Engineer: The target is a bacterial DUF1643 domain-containing protein: MQKNAIFSKDRKYRYILSRIWDETKPMIMIIGLNPSIADEREDDPTIRRCISFSKSWGYGGVYMLNLFAFRATQPSNMFEAMNPIGSENDNFIEIYSKKVDKIVCAWGNHGVYKNRSHYIRENFNNLFYLKMNQSGEPSHPLYLKSDLVLQKWK

The starting nanobody, numbered sequentially along its chain, is: QVQLVESGGGLVQAGGSLRLSCAASGFTFPIIYMGWYRQAPGKEREFVAAIIYPVGSTYYADSVKGRFTISRDNAKNTVYLQMNSLKPEDTAVYYCAVETPNPRYSGGDPDYWGQGTQVTVSS

Predicted complex (target, then binder):
């Protein structure tokens, strides 16, 4: 499996996390809320879950992006950050959206913060989700059932 | 021991106002999100308004923007929904909901729900 990540120079921001296991198959993008501990070498529970889903759907790799590129293990730390989005984050979402078959939205209720959910919905098509919360925001994948299939959002 | 208690519901004429309160108690984790949802008879529960607790940012469903205001009182762990210019279509049971940073419930629907308070707007 090829593992890579793109960080800011100070590594406070993670813009892209990539995992590729079969280059002959298409790639998928999953957009979460914000990055935690995974990097170019180490996985966390979220990316392991995303790999499992992506394999079950027939993809050969996943790009993990986030509404906010600021690295934090707790949401409160992200809310306290001065610039939680990261200066390059929207550019990376735009570039990598053109490299994938589908965009899976999975950021939870806090995705409304700083209008980030609205930004993605306004600027991208071919959006999918696994489960929709009652808020109208797509659920985070970590604790969802393993047999869920992609649902078209837009 | 976790409790969410809504109050302030009632019957009001169209164009009128109501103020809902939600008092939260018994939480062992910090509250990070408090929201209002509503359910009209025969319909699914829908989002109304929310506040991201640490920063105080507020969010509203399109159907209530400009008419409803969510606010908080951190000293009492209480959230308010000021509902102005009420319409018959606002008639519903209104529920308070809370999210904590509990990893088991992160990213889904809110972890904790109140019992609801009835709001009826007559034409």
């Amino acid at each position: 499996m090829q593992k890579n990540a793109i960080f800011s120079k100070d590594r406070k921001y993670r813009y892209i996390l990539s995992r590729i296991w079969d280059e002959t198959k298409p790639m998928i993008m999953i957009i979460g809320l914000n990055p935690s501990i995974a990097d170019e070498r180490e996985d966390d529970p979220t990316i392991r879950r995303c790999i499992s889903f992506s394999k079950s759907w027939g993809y050969g790799g996943v790009y993990m992006l986030n509404l906010f590129a600021f690295r934090a293990t707790q949401p409160s730390n992200m809310f306290e950050a001065m610039n939680p989005i990261g200066s390059e984050n929207d550019n990376f979402i735009e570039i990598y959206s053109k490299k994938v078959d589908k965009i899976v939205c999975a950021w939870g209720n806090h995705g409304v913060y700083k209008n980030r959910s609205h930004y993605i919905r306004e600027n991208f098509n071919n959006l999918f989700y696994l489960k929709m919360n009652q808020s109208g925001e797509p659920s985070h994948p970590l604790y969802l059932k393993s047999d869920l299939v992609l649902q078209k959002w837009k | 021991q976790v409790q969410l208690v809504e109050s302030g519901g009632g019957l009001v004429q169209a164009g009128g106002s109501l103020r809902l309160s939600c008092a939260a108690s018994g939480f062992t984790f910090p509250i990070i999100y408090m929201g209002w949802y509503r359910q009209a008879p025969g319909k699914e529960r829908e989002f109304v308004a929310a506040i991201i607790y640490p920063v105080g940012s507020t969010y509203y469903a399109d159907s209530v923007k400009g008419r409803f205001t969510i606010s908080r009182d951190n000293a009492k762990n209480t959230v308010y929904l000021q509902m102005n210019s009420l319409k018959p279509e606002d008639t519903a049971v209104y529920y308070c909901a809370v999210e904590t940073p509990n990893p088991r419930y992160s990213g889904g629907d809110p972890d904790y729900w109140g019992q609801g308070t009835q709001v009826t707007v007559s034409s």

Analyst: All structures and binding outcomes here come from prediction, not measurement.

Engineer: The first mutant is Y33->W, in the binder's CDR1, where the tyrosine rests against target N109 and H110. What happens?

Analyst: Computed binding goes up, and this becomes the running best. W33 keeps the contact with N109 but leaves H110. Binder I52 now reaches H110, while binder E99 loses its hydrogen bond to it. The broader ring may fit this helical patch better and let its neighbors settle differently.

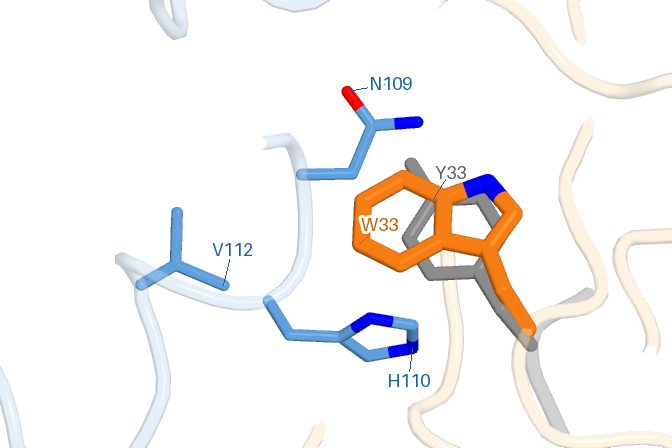
Y33->W beside target N109, H110 and V112, with the old side chain gray, the new one orange and target residues blue. The close-ups each come from a single predicted structure, whose polar contacts are dashed; the discussion ignores those that don't recur across predictions.

Engineer: With W33 kept, what about R104->D and G107->Y in CDR3? The arginine grazes target Y143, and the glycine's backbone hydrogen-bonds to target N133 and H140.

Analyst: Computed binding goes down. D104 still grazes Y143, but Y107 loses those hydrogen bonds and only brushes target N133, S139 and H140. A bulky ring may hold the backbone away from its partners, though the aspartate could also contribute.

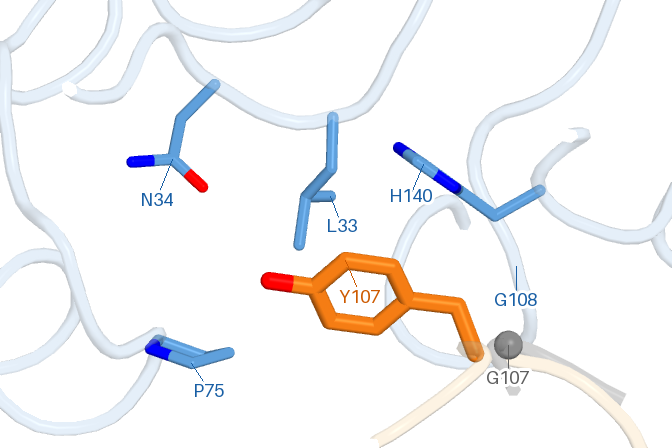
G107->Y among target L33, N34, P75, G108 and H140.

Engineer: Next is P54->W in CDR2, with R104->M. The proline lies against target F79, and the arginine is at the edge of target Y143.

Analyst: This pair lowers computed binding. W54 trades F79 for packing and a hydrogen bond with target E80, and M104 skims target L142. Binder I52 also loses target H110, and binder E99 its bond to target N109. The new contact apparently fails to repay these losses.

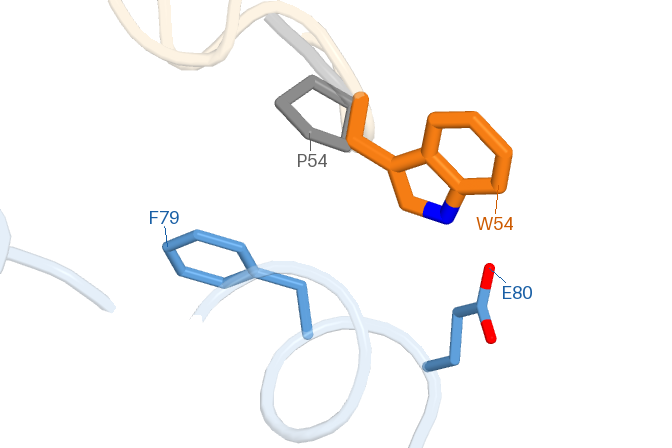
P54->W with target F79 and E80.

Engineer: How about W33->T with Y105->S? The tryptophan sits against target N109, and the CDR3 tyrosine against target H110.

Analyst: Computed binding falls sharply, and the prediction cannot place the binder reliably. Swapping both rings for small polar groups probably leaves this helix poorly covered, but their shares can't be separated.

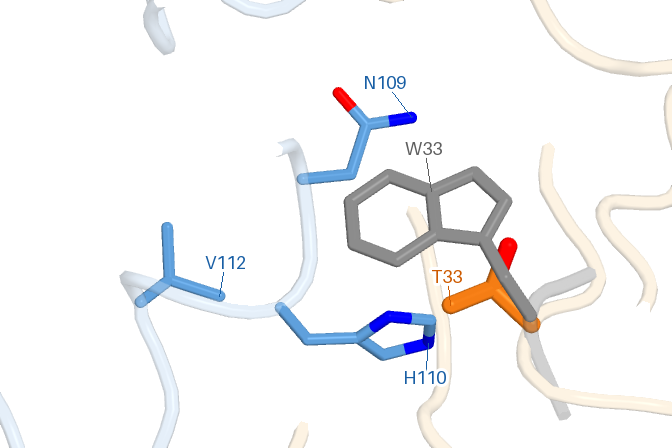
W33->T laid onto the earlier design's pose, near target N109, H110 and V112.

Engineer: What does S57->P do? This CDR2 serine makes only light contact with target Y113.

Analyst: It sends computed binding far down, with no dependable binding position. So faint a contact hardly explains that. Proline restricts the backbone and lacks an amide hydrogen, so it may distort the loop carrying binder I52, P54 and V55.

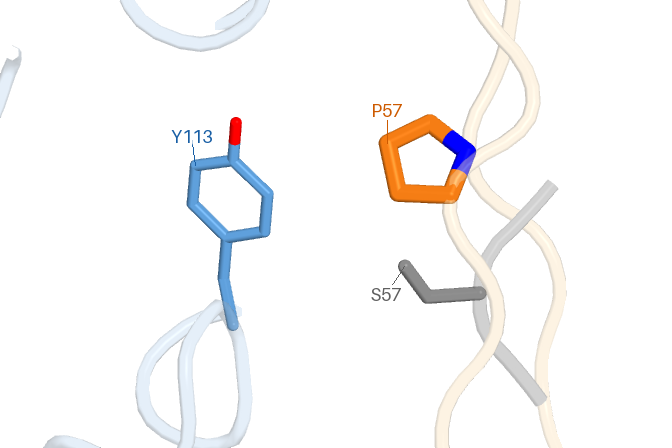
S57->P next to target Y113.

Engineer: Take V55->I with G108->L. The binder's CDR2 valine leans on target Y113, and its CDR3 glycine makes backbone hydrogen bonds to target N109 and N133.

Analyst: Computed binding drops. I55 adds target F79, but L108 gives up the backbone bonds for glancing contacts. Binder I52 loses target H110, and binder E99 switches its bond from target N109 to H110. I suspect leucine displaces the loop, although isoleucine isn't tested alone.

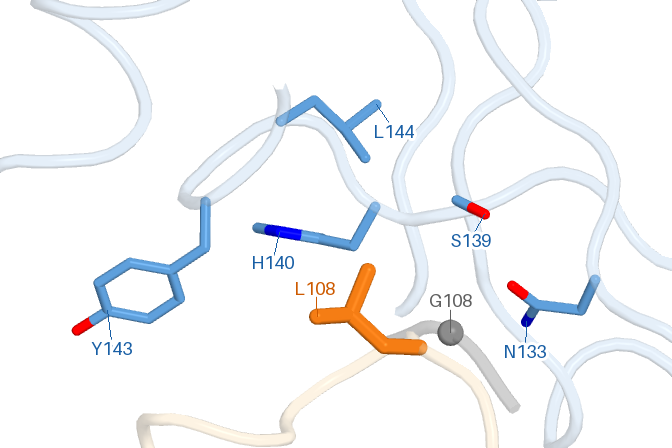
G108->L among target N133, S139, H140, Y143 and L144.

Engineer: And R104->G alone, removing the side chain that grazes target Y143?

Analyst: Computed binding holds about level, so the running best keeps its arginine. G104 lightly touches target L142 and Y143. Neither length nor positive charge seems needed here, which casts more suspicion on the replacements paired with this position earlier.

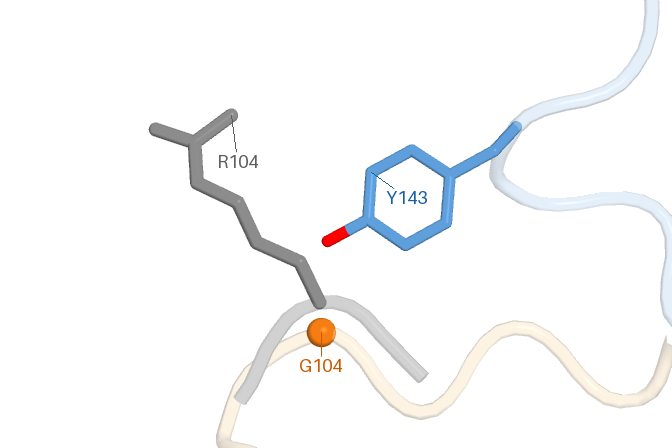
R104->G beside target Y143.

Engineer: Now G107->D and G108->Y together. These binder glycines hydrogen-bond through their backbones, the first to target N133 and H140, the second to target N109 and N133.

Analyst: The loss in computed binding is large, and no trustworthy complex emerges. Glycine allows close approach and backbone angles that other residues resist, and replacing both may take those advantages away.

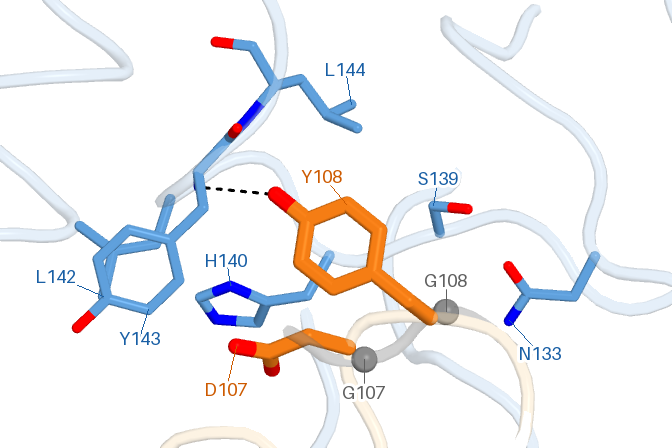
G108->Y and G107->D with target N133, S139, H140, L142, Y143 and L144.

Engineer: What about P54->S by itself, at the proline resting on target F79?

Analyst: Computed binding goes down steeply. Serine hardly reaches F79. Binder I52 loses target H110 and binder G108 its bond to target N133, though binder E99 regains a bond to H110. Proline likely supplies both a nonpolar surface and loop stiffness, a combination neither serine nor tryptophan reproduces.

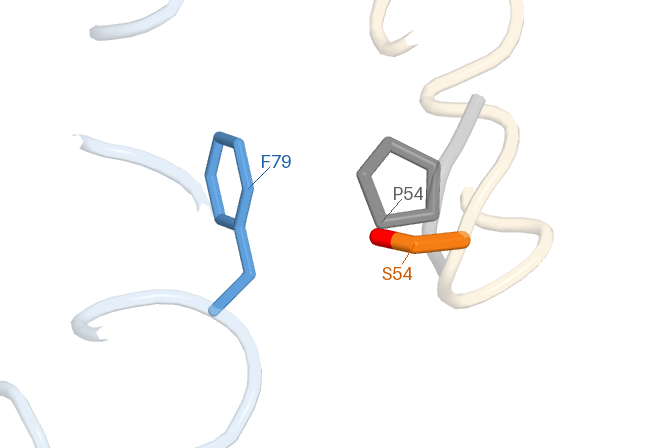
P54->S next to target F79.

Engineer: The next mutant has Y59->F and R104->Y. The CDR2 tyrosine lies against target V112 and hydrogen-bonds to its backbone, while the arginine brushes target Y143.

Analyst: There is little change in computed binding, and neither replacement is kept. F59 still contacts V112 without the hydrogen bond, Y104 meets target P45 and L142, and binder I52 loses target H110. The hydroxyl may be dispensable, or the new packing may offset its loss.

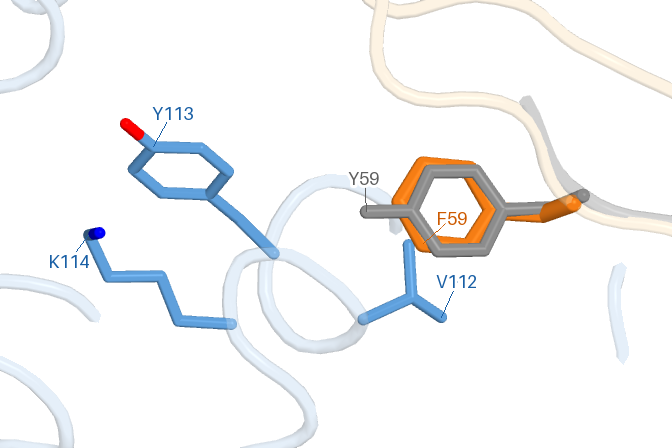
Y59->F with target V112, Y113 and K114.

Engineer: How does W33->R fare with G107->H? The ring covers target N109, and the glycine's backbone bonds to target N133 and H140.

Analyst: Computed binding plunges, leaving the binder's placement uncertain. Arginine substitutes a flexible, charged chain for a broad ring, and histidine adds bulk where the backbone comes close to the target. Either could be responsible.

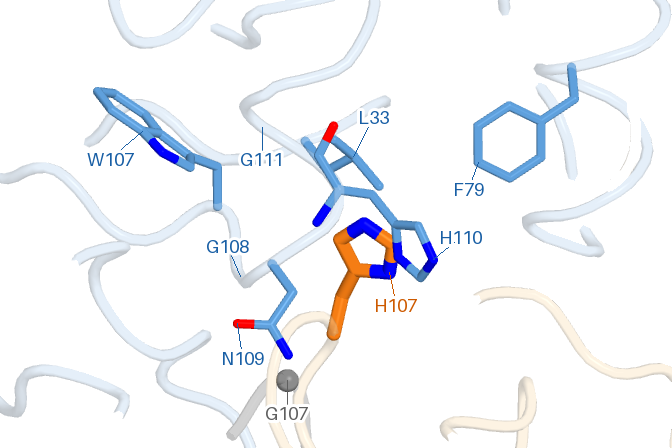
G107->H laid onto the earlier design's pose, among target L33, F79, W107, G108, N109, H110 and G111.

Engineer: Consider S106->D with G107->F. The CDR3 serine skims target H140 and Y143, beside that same hydrogen-bonding glycine.

Analyst: Down goes computed binding, by a wide margin and without a credible docked arrangement. Crowding at binder position 107 would fit the earlier mutants, but the added negative charge may matter too.

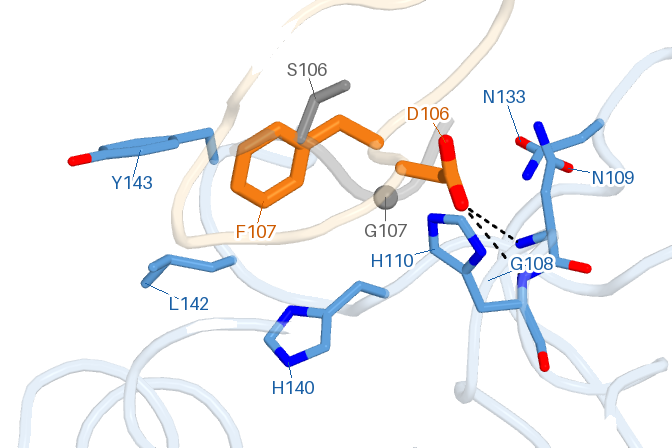
G107->F and S106->D with target G108, N109, H110, N133, H140, L142 and Y143.

Engineer: What if binder G108->E is the only replacement, at the glycine bonded to target N109 and N133?

Analyst: Computed binding declines. Yet E108 keeps the backbone bond to N109 and hydrogen-bonds to target N133, S139 and H140. Around it, binder G107 shifts a backbone bond from H140 to N109, binder R104 bonds to target Y143, binder E99 switches from N109 to target H110, and binder I52 loses H110. Rearranging the loop and burying a charge may cost more than the new bonds return.

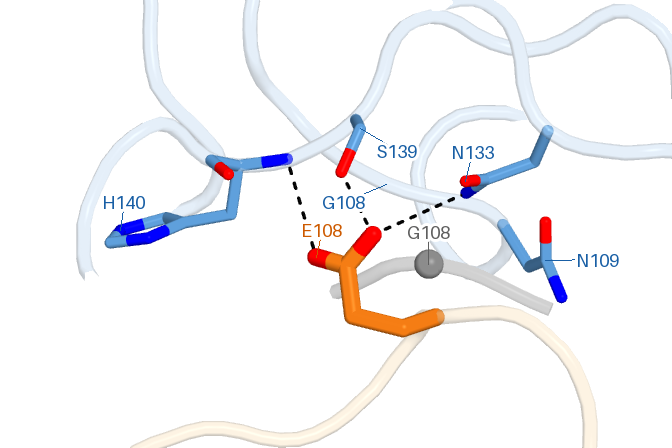
Binder G108->E with target G108, N109, N133, S139 and H140.

Engineer: Then there is E99->S, in CDR3. The glutamate hydrogen-bonds to target N109.

Analyst: That brings a large fall in computed binding, and the complex has no well-defined geometry. Serine is probably too short to reach N109, and it also lacks the carboxylate that may help organize the loop.

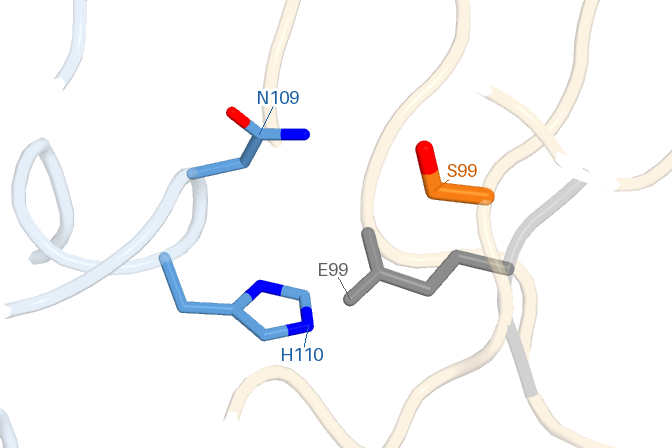
E99->S near target N109 and H110.

Engineer: And D109->Y? This CDR3 aspartate nestles against target N133 and Q134, hydrogen-bonding to both the side chain and backbone of Q134.

Analyst: Computed binding goes down. The binder docks differently, and Y109 makes no consistent contact with the target. The compact aspartate seems to fasten the loop at Q134 in a way a large ring cannot.

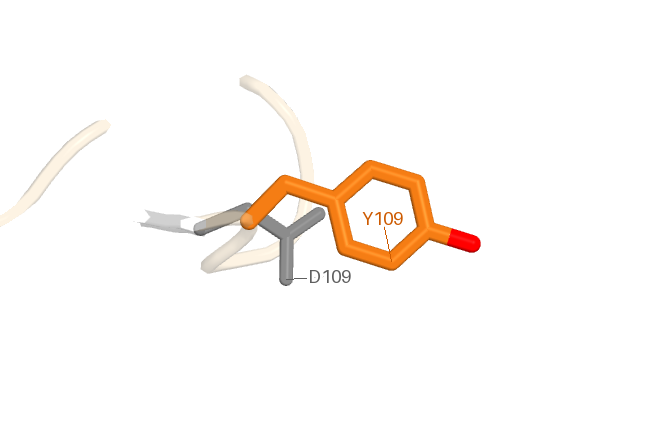
D109->Y with the old binder laid onto the new pose, and no target residue near enough to draw.

Engineer: What about Y53->V in CDR2 with P101->L in CDR3? Neither old residue has a persistent contact with the target.

Analyst: Computed binding rises, and both replacements join W33 in the running best. V53 still makes no lasting contact, but L101 settles against target P75 and S76. Leucine's reach plausibly adds nonpolar packing at the start of that helix, though valine could help indirectly through loop shape.

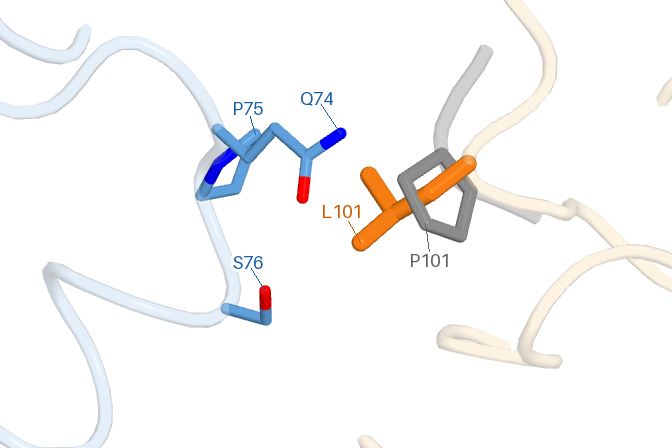
P101->L with target Q74, P75 and S76.

Engineer: On that design, try R104->D with G107->E. The arginine now lies against target Y143, and the glycine's backbone bonds to target N133.

Analyst: Computed binding goes far down, and no convincing placement remains. Every mutant replacing binder G107 has lost ground, suggesting little room there. Each carries another replacement, however, and here the shift toward negative charge could also hurt.

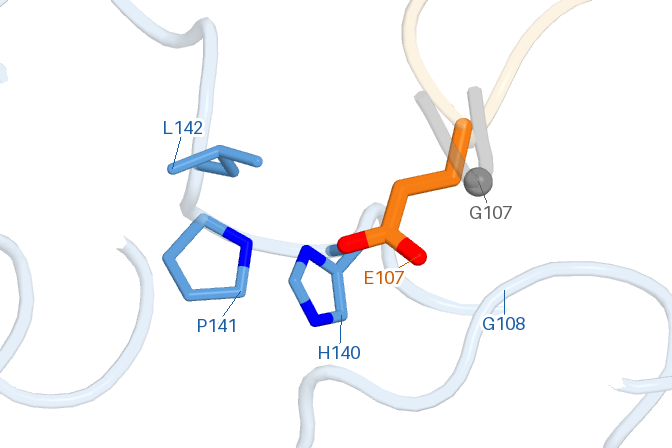
G107->E laid onto the earlier design's pose, near target G108, H140, P141 and L142.

Engineer: What happens with L101->P and D109->Y? The leucine contacts target P75 and S76, and the aspartate hydrogen-bonds to target N133 and Q134.

Analyst: A steep drop in computed binding follows, with the binder's position unresolved. The tyrosine was already unfavorable alone, and restoring proline presumably removes packing at P75 as well. The size of the drop can't be assigned to either one.

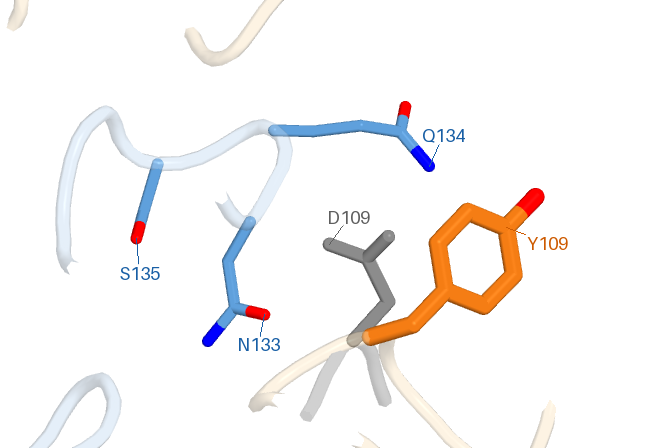
D109->Y laid onto the earlier design's pose, near target N133, Q134 and S135.

Engineer: Which design is best overall?

Analyst: The one carrying Y33->W, Y53->V and P101->L. Its computed binding is far above the start's, and its interface is confidently predicted. Its sequence is: QVQLVESGGGLVQAGGSLRLSCAASGFTFPIIWMGWYRQAPGKEREFVAAIIVPVGSTYYADSVKGRFTISRDNAKNTVYLQMNSLKPEDTAVYYCAVETLNPRYSGGDPDYWGQGTQVTVSS

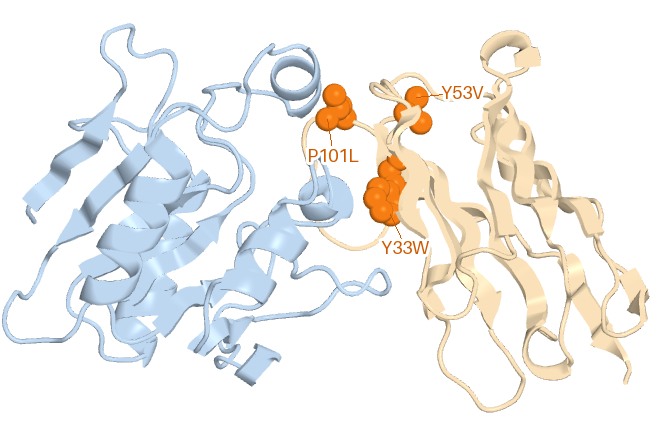
The whole final complex, with the target pale blue, the binder pale orange and side chains that differ from the start as orange spheres.

Engineer: So what does this target want from a binder?

Analyst: The predictions favor ring and nonpolar side chains over its helices. Binder W33 covers target N109, I32 and I52 meet target H110, and I52, P54 and V55 gather around target F79 and Y113. Binder Y59 rests on target V112. Leucine at binder position 101 suits target P75 and S76, though its gain comes together with V53.

They also favor a close-fitting, polar CDR3. That means binder E99, glycines at 107 and 108 with their backbones against the target's N109 and N133 region, and a compact aspartate at 109 for target Q134. Framework Y37, R45 and F47 flank target Q134 and S135 but are never varied. Binder position 104 appears tolerant, at least of glycine.

The predictions argue against adding side chains to those glycines, shortening binder E99, putting a ring in place of binder D109, removing the proline at 54 or introducing one at 57. Extra hydrogen bonds are no guarantee of better computed binding when they disturb the loop around them.